The starting design is a nanobody modelled against a mostly helical surface of a DUF1844 domain-containing protein from Actinomycetota. All structures and outcomes here come from comparing computed predictions, and none is measured.

Target sequence: MEPDEVRNGEAERAKLTAELLSELERELKQTPVAEHVRRMLASLSTLAVQRLGMGEADKELRDLGQAHLAIECFRVLSEALVAAGIDEEADAYREVLSQMQLAFVAELNRPDVSSEAVGQDTPESNSREQNASETEGGEAQP

Starting nanobody: QVQLVESGGGLVQAEGSLRLSCLVSGDIFDYIAYGWYRQAPGKQREFVARIYVLGGTEYADSVRGRFTISKDNSKKTLYLQMGSLQPEDTAVYYCRLLAANDYWGQGTQVTVSS

Here is the predicted structure of the unmutated complex.
């Protein structure tokens, strides 16, 4: 009866898979399109923060091209909700968008992080230090 | 003018719990997220948790499942509930408001003894 044990395992896995698919289908049917868009907006703001590299933990994720894309997609989707008359959160979207756009501009003007990595090799050894900081950290302060 | 003031740090035994608070003074809701960061002696400051104004949370892998970030907008207070604390969680914890201008608290010491 070894074949029955194998089939029971396969049947159990197939049952769990079907239950998962049914749950996902129910979630999709019960969730309004606007709520899906709100979840996308939340995700886009998360991605923007990461790709802006807005902190020491996020420096390695910094990619301003990707940040710009996330911010632009956020703008378009948030404006689409407002245009559709779904404006309960319009002030919040506008504020977050403004902050991301301002942060993007600030990151374009930030001193090149690669000079820290290079240490380079510049003979003036004293400039840097480092993470960022000092008045640089302070100024560059986090 | 914005100021962030942490509280709730202290000495706690391993496996214990602690709740940090961060009071935001000033009238600011122009922000993208609140965050908690920590810096252990001799180490770089590292990300702990973040909560976004539009919803959603992120956690460092080292604290996922043990720490919970939350906020109370009416009290202008950010929280970090820390459970199952280990000696490796010993650090100065900072709250941070992520906006175009970057705001940090002064830090609160958390020490976990074995």
């Amino acid at each position: 009866m070894e074949p029955d044990e194998v089939r029971n395992g396969e049947a159990e896995r197939a049952k769990l898979t079907a239950e998962l698919l049914s749950e996902l289908e129910r979630e999709l049917k019960q969730t309004p399109v606007a709520e899906h868009v709100r979840r996308m907006l939340a995700s886009l703001s998360t991605l923007a923060v990461q790709r802006l590299g807005m902190g020491e933990a996020d420096k390695e994720l910094r990619d301003l091209g990707q940040a710009h894309l996330a911010i632009e997609c956020f703008r378009v989707l948030s404006e689409a909700l407002v245009a559709a008359g779904i404006d309960e959160e319009a002030d919040a979207y506008r504020e977050v968008l403004s902050q991301m756009q301002l942060a993007f501009v600030a990151e374009l003007n930030r001193p090149d992080v690669s000079s820290e990595a290079v240490g380079q090799d510049t003979p003036e050894s004293n400039s840097r230090e480092q993470n960022a900081s000092e008045t640089e950290g302070g100024e560059a302060q986090p | 003018q914005v100021q962030l003031v942490e509280s709730g740090g202290g000495l706690v035994q391993a496996e214990g719990s602690l709740r940090l608070s961060c009071l935001v003074s000033g009238d600011i809701f122009d922000y993208i997220a609140y965050g908690w960061y920590r810096q252990a002696p001799g180490k770089q400051r590292e990300f702990v948790a973040r909560i976004y104004v539009l919803g959603g949370t992120e956690y460092a892998d080292s604290v996922r499942g043990r720490f919970t970030i939350s906020k109370d907008n009416s009290k202008k207070t950010l929280y970090l509930q820390m459970g199952s604390l280990q000696p490796e969680d010993t650090a100065v914890y900072y709250c941070r408001l992520l906006a175009a201008n970057d705001y940090w608290g002064q830090g609160t010491q958390v020490t976990v003894s074995s």

Residues are numbered sequentially along each chain, not by an antibody scheme. In the binder's CDR2 loop, L54 sits among target A42, F74, Y93 and V96, while R50 and Y52 meet target V49. CDR1 also reaches V49 through I32, and CDR3 lies against target M54, Q99 and L102. Each step makes substitutions in the template, the best design so far.

## Step 1: D30→S and A100→L

Binder D30, in CDR1, lies near the like-charged target E95. Binder A100, in CDR3, touches target L102 and hydrogen-bonds through its backbone to target Q99. Replacing both gives a predicted loss. The variant cannot be placed reliably, and the two effects cannot be separated.

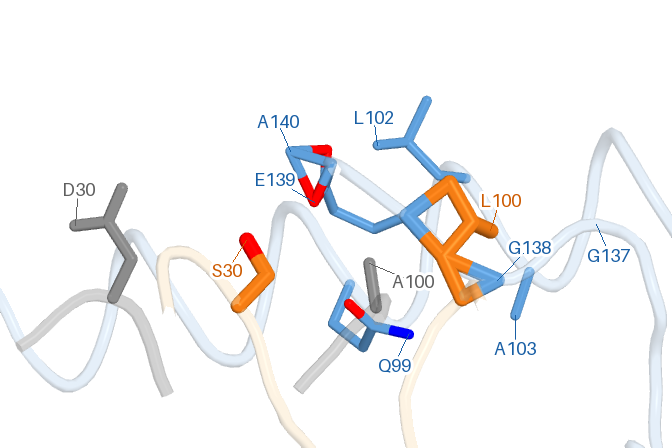
D30→S and A100→L with target Q99, L102 and A103, showing old side chains in gray, new ones in orange and target residues in blue. Dashes in these pictures mark polar contacts in a single prediction; the description keeps to bonds found in a majority of the models.

## Step 2: A100→L

The binder's alanine beside target Q99 and L102 now changes alone. The predicted loss is large, with no dependable pose. Leucine may be too bulky for the loop as it sits in this template, and D30→S seems to have softened the loss in step 1.

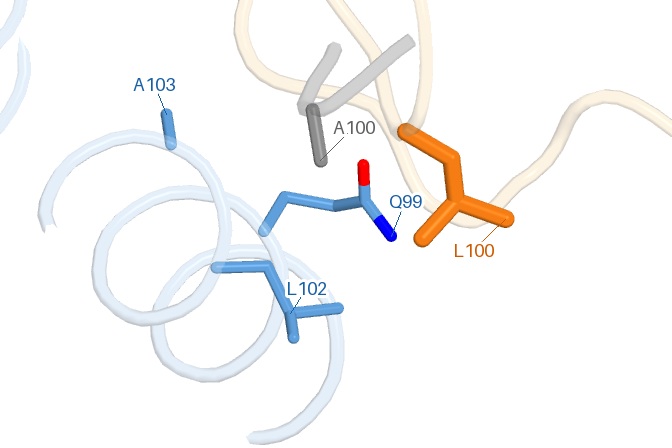
A100→L, overlaid on the template's pose, with target Q99, L102 and A103.

## Step 3: R50→G

Binder R50 rests against target V49 and forms a salt bridge with target D58. Glycine brings a large predicted loss and leaves the placement uncertain. Removing the side chain probably costs both the charge pairing and the nonpolar contact.

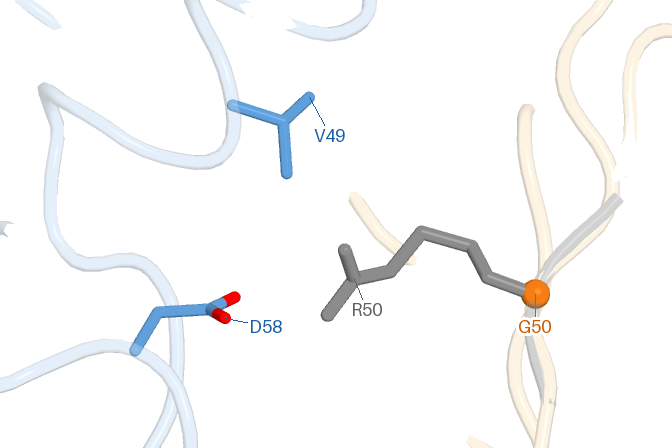
R50→G, overlaid on the template's pose, with target V49 and D58.

## Step 4: I32→L and A100→L

Binder I32 touches target V49, Q99 and M100, and A100 adjoins target Q99 and L102. Leucine at both positions produces a large predicted loss. No clear pose emerges, and in this template the change in branching at position 32 does not offset A100→L.

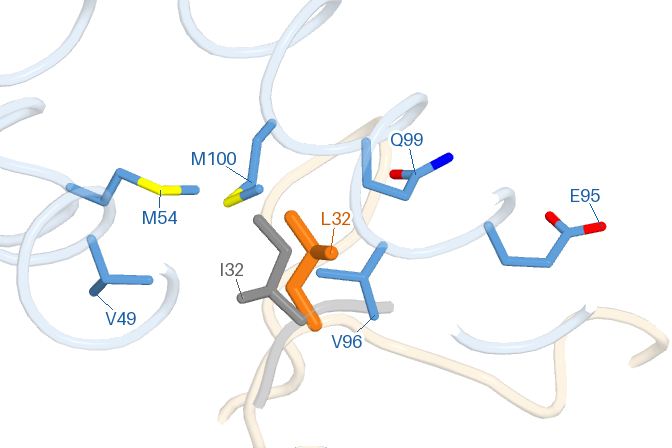
I32→L, overlaid on the template's pose, with target V49, M54, Q99 and M100.

## Step 5: Y52→E

Binder Y52 covers target T46 and V49. A large predicted loss follows its replacement by glutamate. The pose is unresolved, but a charged carboxylate is probably a poor substitute for an aromatic ring over these uncharged residues.

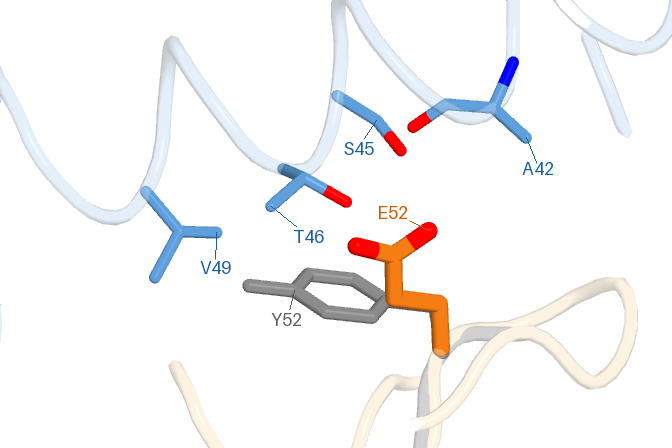
Y52→E, overlaid on the template's pose, with target T46 and V49.

## Step 6: I32→L and L98→E

Binder I32 contacts target V49, Q99 and M100, while L98, in CDR3, leans on target M54. Together the substitutions cause a large predicted loss, without a trustworthy placement. A charge beside the nonpolar methionine may be unfavorable, though neither change is isolated.

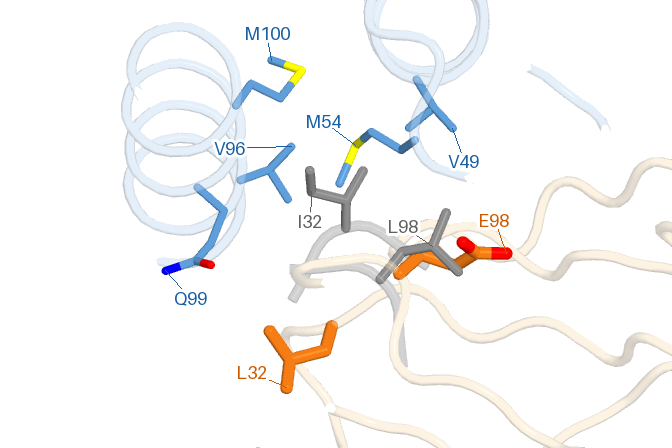
I32→L and L98→E, overlaid on the template's pose, with target V49, M54 and M100.

## Step 7: L54→K

Binder L54 occupies the hydrophobic patch formed by target A42, F74, Y93 and V96. With lysine, the predicted loss is large and the pose uncertain. Burying a charged amine among these side chains is likely costly.

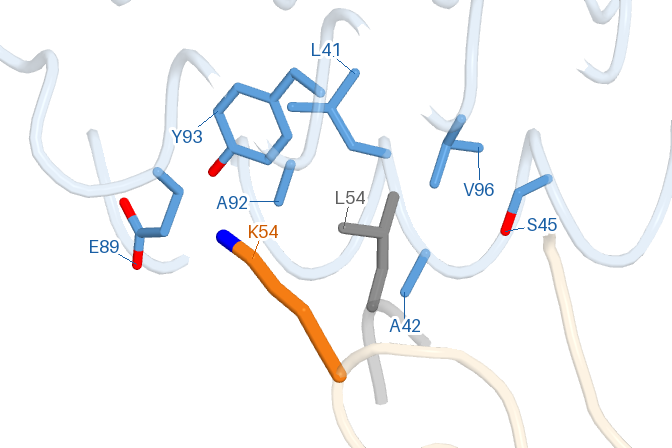
L54→K, overlaid on the template's pose, with target A42, Y93 and V96.

## Step 8: A99→G

Binder A99, in CDR3, only grazes target M54 and Q99. Glycine yields a predicted gain and enters the template. Its contacts are just as faint and do not explain the result, although extra backbone freedom might help the loop settle.

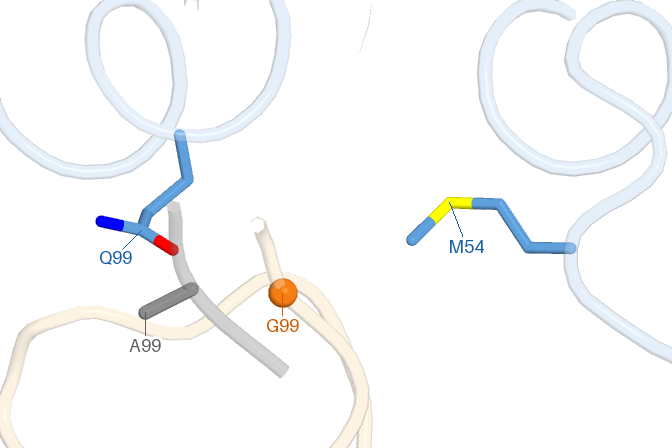
A99→G with target M54 and Q99.

## Step 9: L54→N

Asparagine replaces the binder's leucine among target A42, F74, Y93 and V96. The result is a large predicted loss, with no reliable pose. Since a neutral amide of similar size also fares badly, this patch appears to disfavor polarity as well as charge.

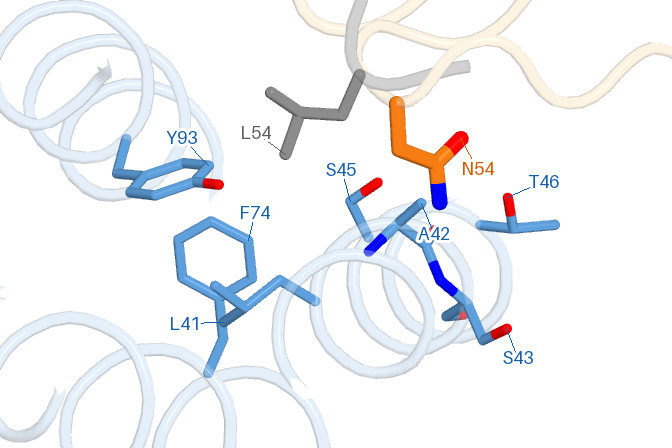
L54→N, overlaid on the template's pose, with target A42, F74 and Y93.

## Step 10: Y52→L and A100→R

Binder Y52 lies over target T46 and V49, and A100 meets target Q99 and L102. The pair registers a predicted loss. The binder adopts a different pose, with L52 against target E95, V96 and Q99, and R100 against the like-charged target R39. Loss of the ring and charge repulsion could both contribute.

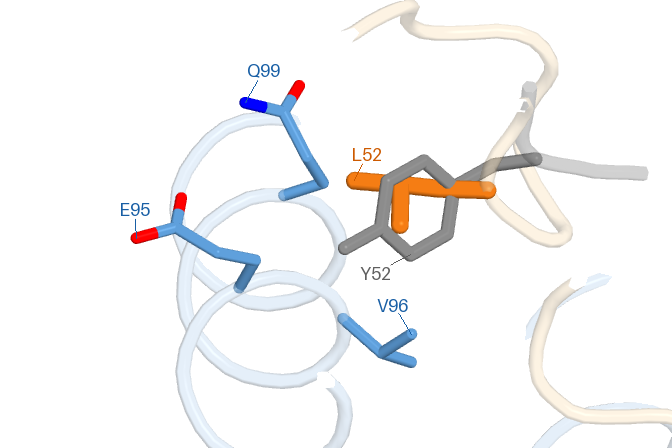
Y52→L with target E95, V96 and Q99, the old binder overlaid on the new pose.

## Step 11: I32→R

In the current template, binder I32 nestles among target V49, M54, Q99 and M100. Arginine leads to a large predicted loss and an ill-defined complex. Its long, charged side chain probably suits this largely nonpolar site poorly.

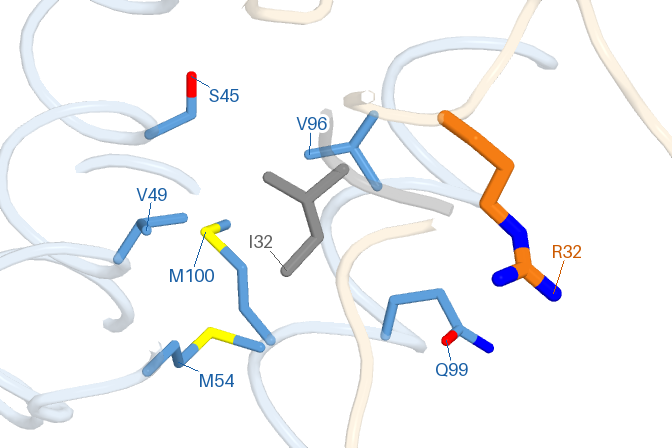
I32→R, overlaid on the template's pose, with target V49, M54, Q99 and M100.

## Step 12: I32→T

Threonine keeps the branching of binder I32 but offers a smaller, more polar group to the same target residues. This too is a large predicted loss, with no settled pose. The site seems to need hydrophobic bulk more than a branch near the backbone.

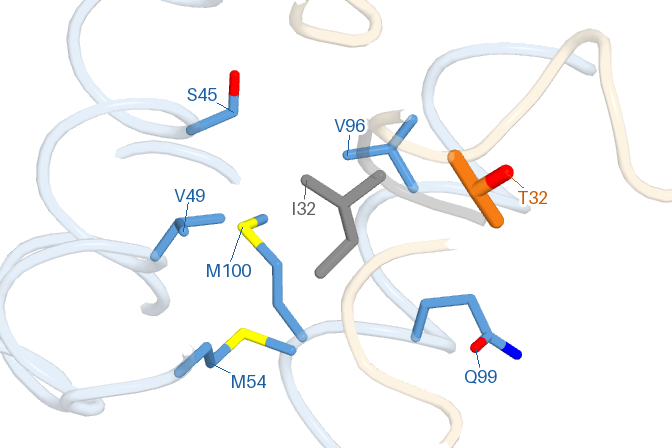
I32→T, overlaid on the template's pose, with target V49, M54, Q99 and M100.

## Step 13: F29→S and D30→S

Binder F29 brushes target E95, while D30 sits near that glutamate and touches target Q99. Two serines give a large predicted loss and no credible placement. Because D30→S seemed tolerable in step 1, F29 may matter for the shape of CDR1, but it is not tested alone.

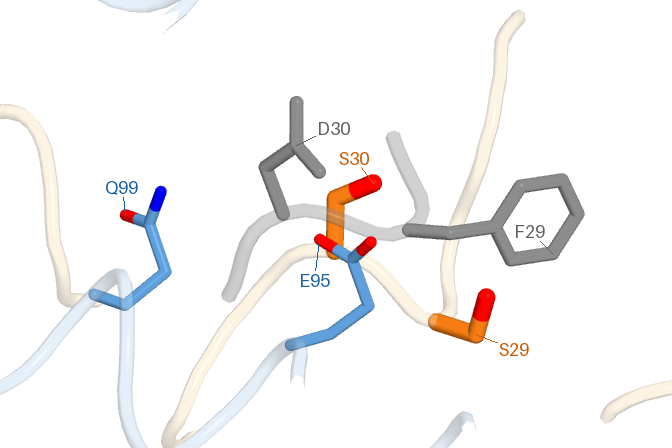
F29→S and D30→S, overlaid on the template's pose, with target E95 and Q99.

## Step 14: E58→L

Binder E58, in CDR2, hydrogen-bonds to target Q50. Leucine incurs a large predicted loss, and the pose becomes doubtful. Its side chain cannot accept a hydrogen bond, which suggests that this polar contact matters.

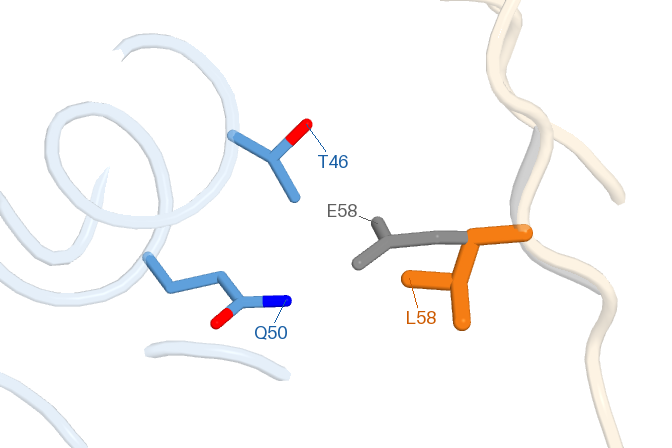
E58→L, overlaid on the template's pose, with target T46 and Q50.

## Step 15: A33→L

Binder A33, in CDR1, has no consistent contact with the target. Leucine brings a predicted gain and joins G99 in the template. L33 reaches target V49 and the pose shifts: binder F29 now rests on target A92 and E95, Y52 hydrogen-bonds to target Q50, and I32 leaves target Q99. The benefit may come from the added nonpolar contact, the repositioning or both.

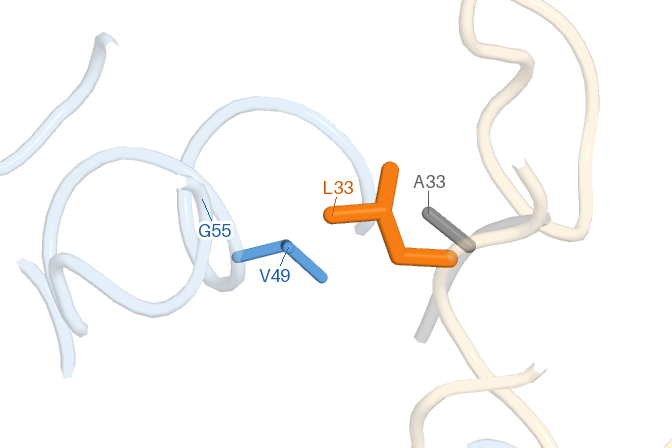
A33→L with target V49 and G55, the old binder overlaid on the new pose.

## Step 16: A100→L

In the shifted template, binder A100 still touches target L102 and keeps its backbone hydrogen bond to target Q99. Leucine alone again causes a large predicted loss, with the placement unclear. G99 and L33 are apparently not enough to accommodate it.

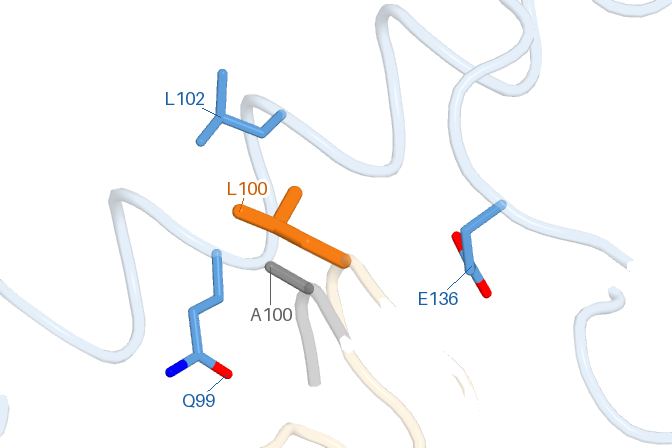
A100→L with target Q99, L102 and E136.

## Step 17: I32→L and A100→L

Binder I32 now touches target V49, M54 and M100, while A100 remains beside target Q99 and L102. This time the pair delivers a predicted gain, and both substitutions are carried forward.

The pose shifts again. Binder L32 keeps the isoleucine's contacts and adds target Q99, while L100 touches target L102 without the backbone hydrogen bond. Binder L33 leaves target V49, and R50 loses its salt bridge to target D58. Comparison with step 16 shows that I32→L makes the difference when L100 is present. The same pair lost in step 4, so the gain also appears to depend on L33, G99 or both, perhaps through how they seat the loops.

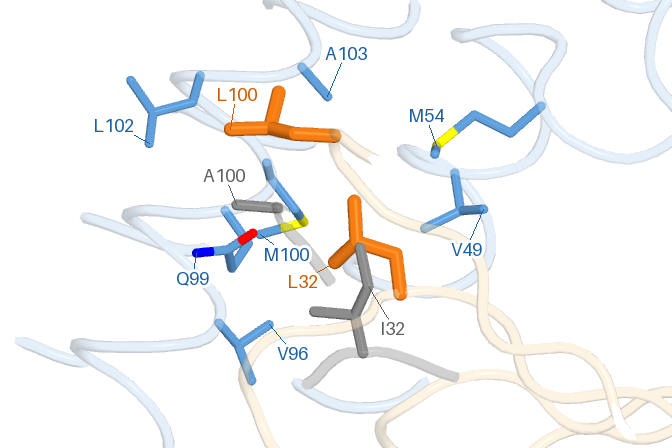
I32→L and A100→L with target V49, M54, Q99, M100 and L102.

## Step 18: L54→P

Binder L54 contacts target A42, S45, F74, Y93 and V96. Proline results in a large predicted loss and no dependable pose. Although nonpolar, it probably reaches less far into the patch and may distort the CDR2 backbone.

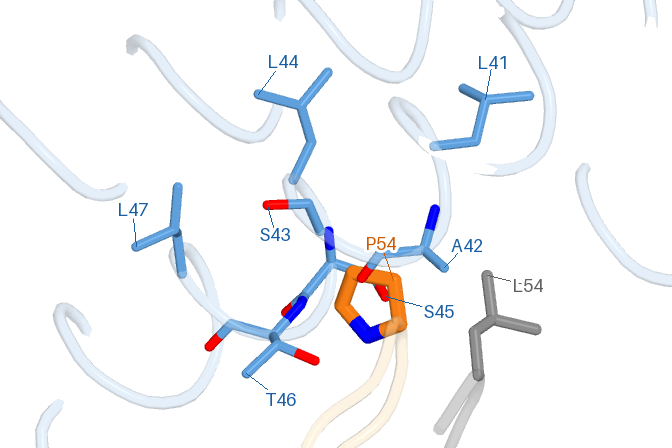
L54→P, overlaid on the template's pose, with target A42, S45 and T46.

## The resulting design

The best design comes from step 17. It carries I32→L, A33→L, A99→G and A100→L, and shows a large predicted gain over the start, with a confidently modelled interface.

Final sequence: QVQLVESGGGLVQAEGSLRLSCLVSGDIFDYLLYGWYRQAPGKQREFVARIYVLGGTEYADSVRGRFTISKDNSKKTLYLQMGSLQPEDTAVYYCRLLGLNDYWGQGTQVTVSS

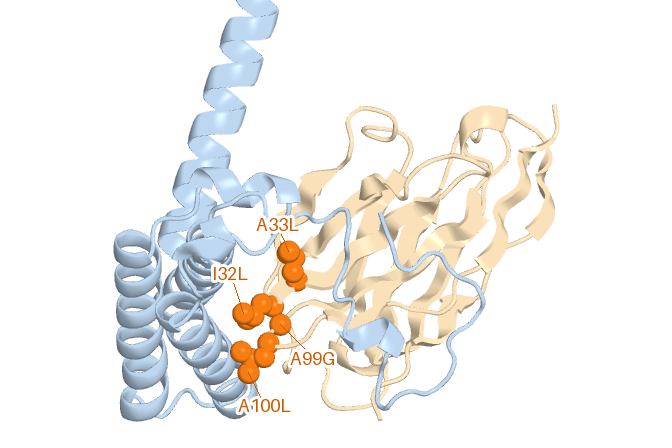
The whole final complex, with the target in pale blue, the binder in pale orange and side chains that differ from the start as orange spheres.

The predictions favor a hydrophobic center. Binder position 54 prefers leucine against target A42, F74, Y93 and V96, and position 32 prefers leucine or isoleucine against target V49, M54 and M100. Tyrosine suits position 52, covering target T46, V49 and Q50 and hydrogen-bonding to target D58. Binder F29 extends the contact to target A92, E95 and V96, and L98 covers target M54, although neither is tested alone.

Polar partners surround this center. Binder E58 hydrogen-bonds to target Q50, while target E56 forms salt bridges with binder R50 and R96 and a hydrogen bond with framework Y37. Some like charges remain close, with binder D27 and D30 near target E95 and binder E58 near target D58.

The predictions argue against polar or charged side chains at binder positions 32 and 54, proline at 54, glutamate at 52, and removing the polar groups of R50 or E58. They favor leucine at 33 and glycine at 99, and they favor leucine at 100 only together with L32 in that background.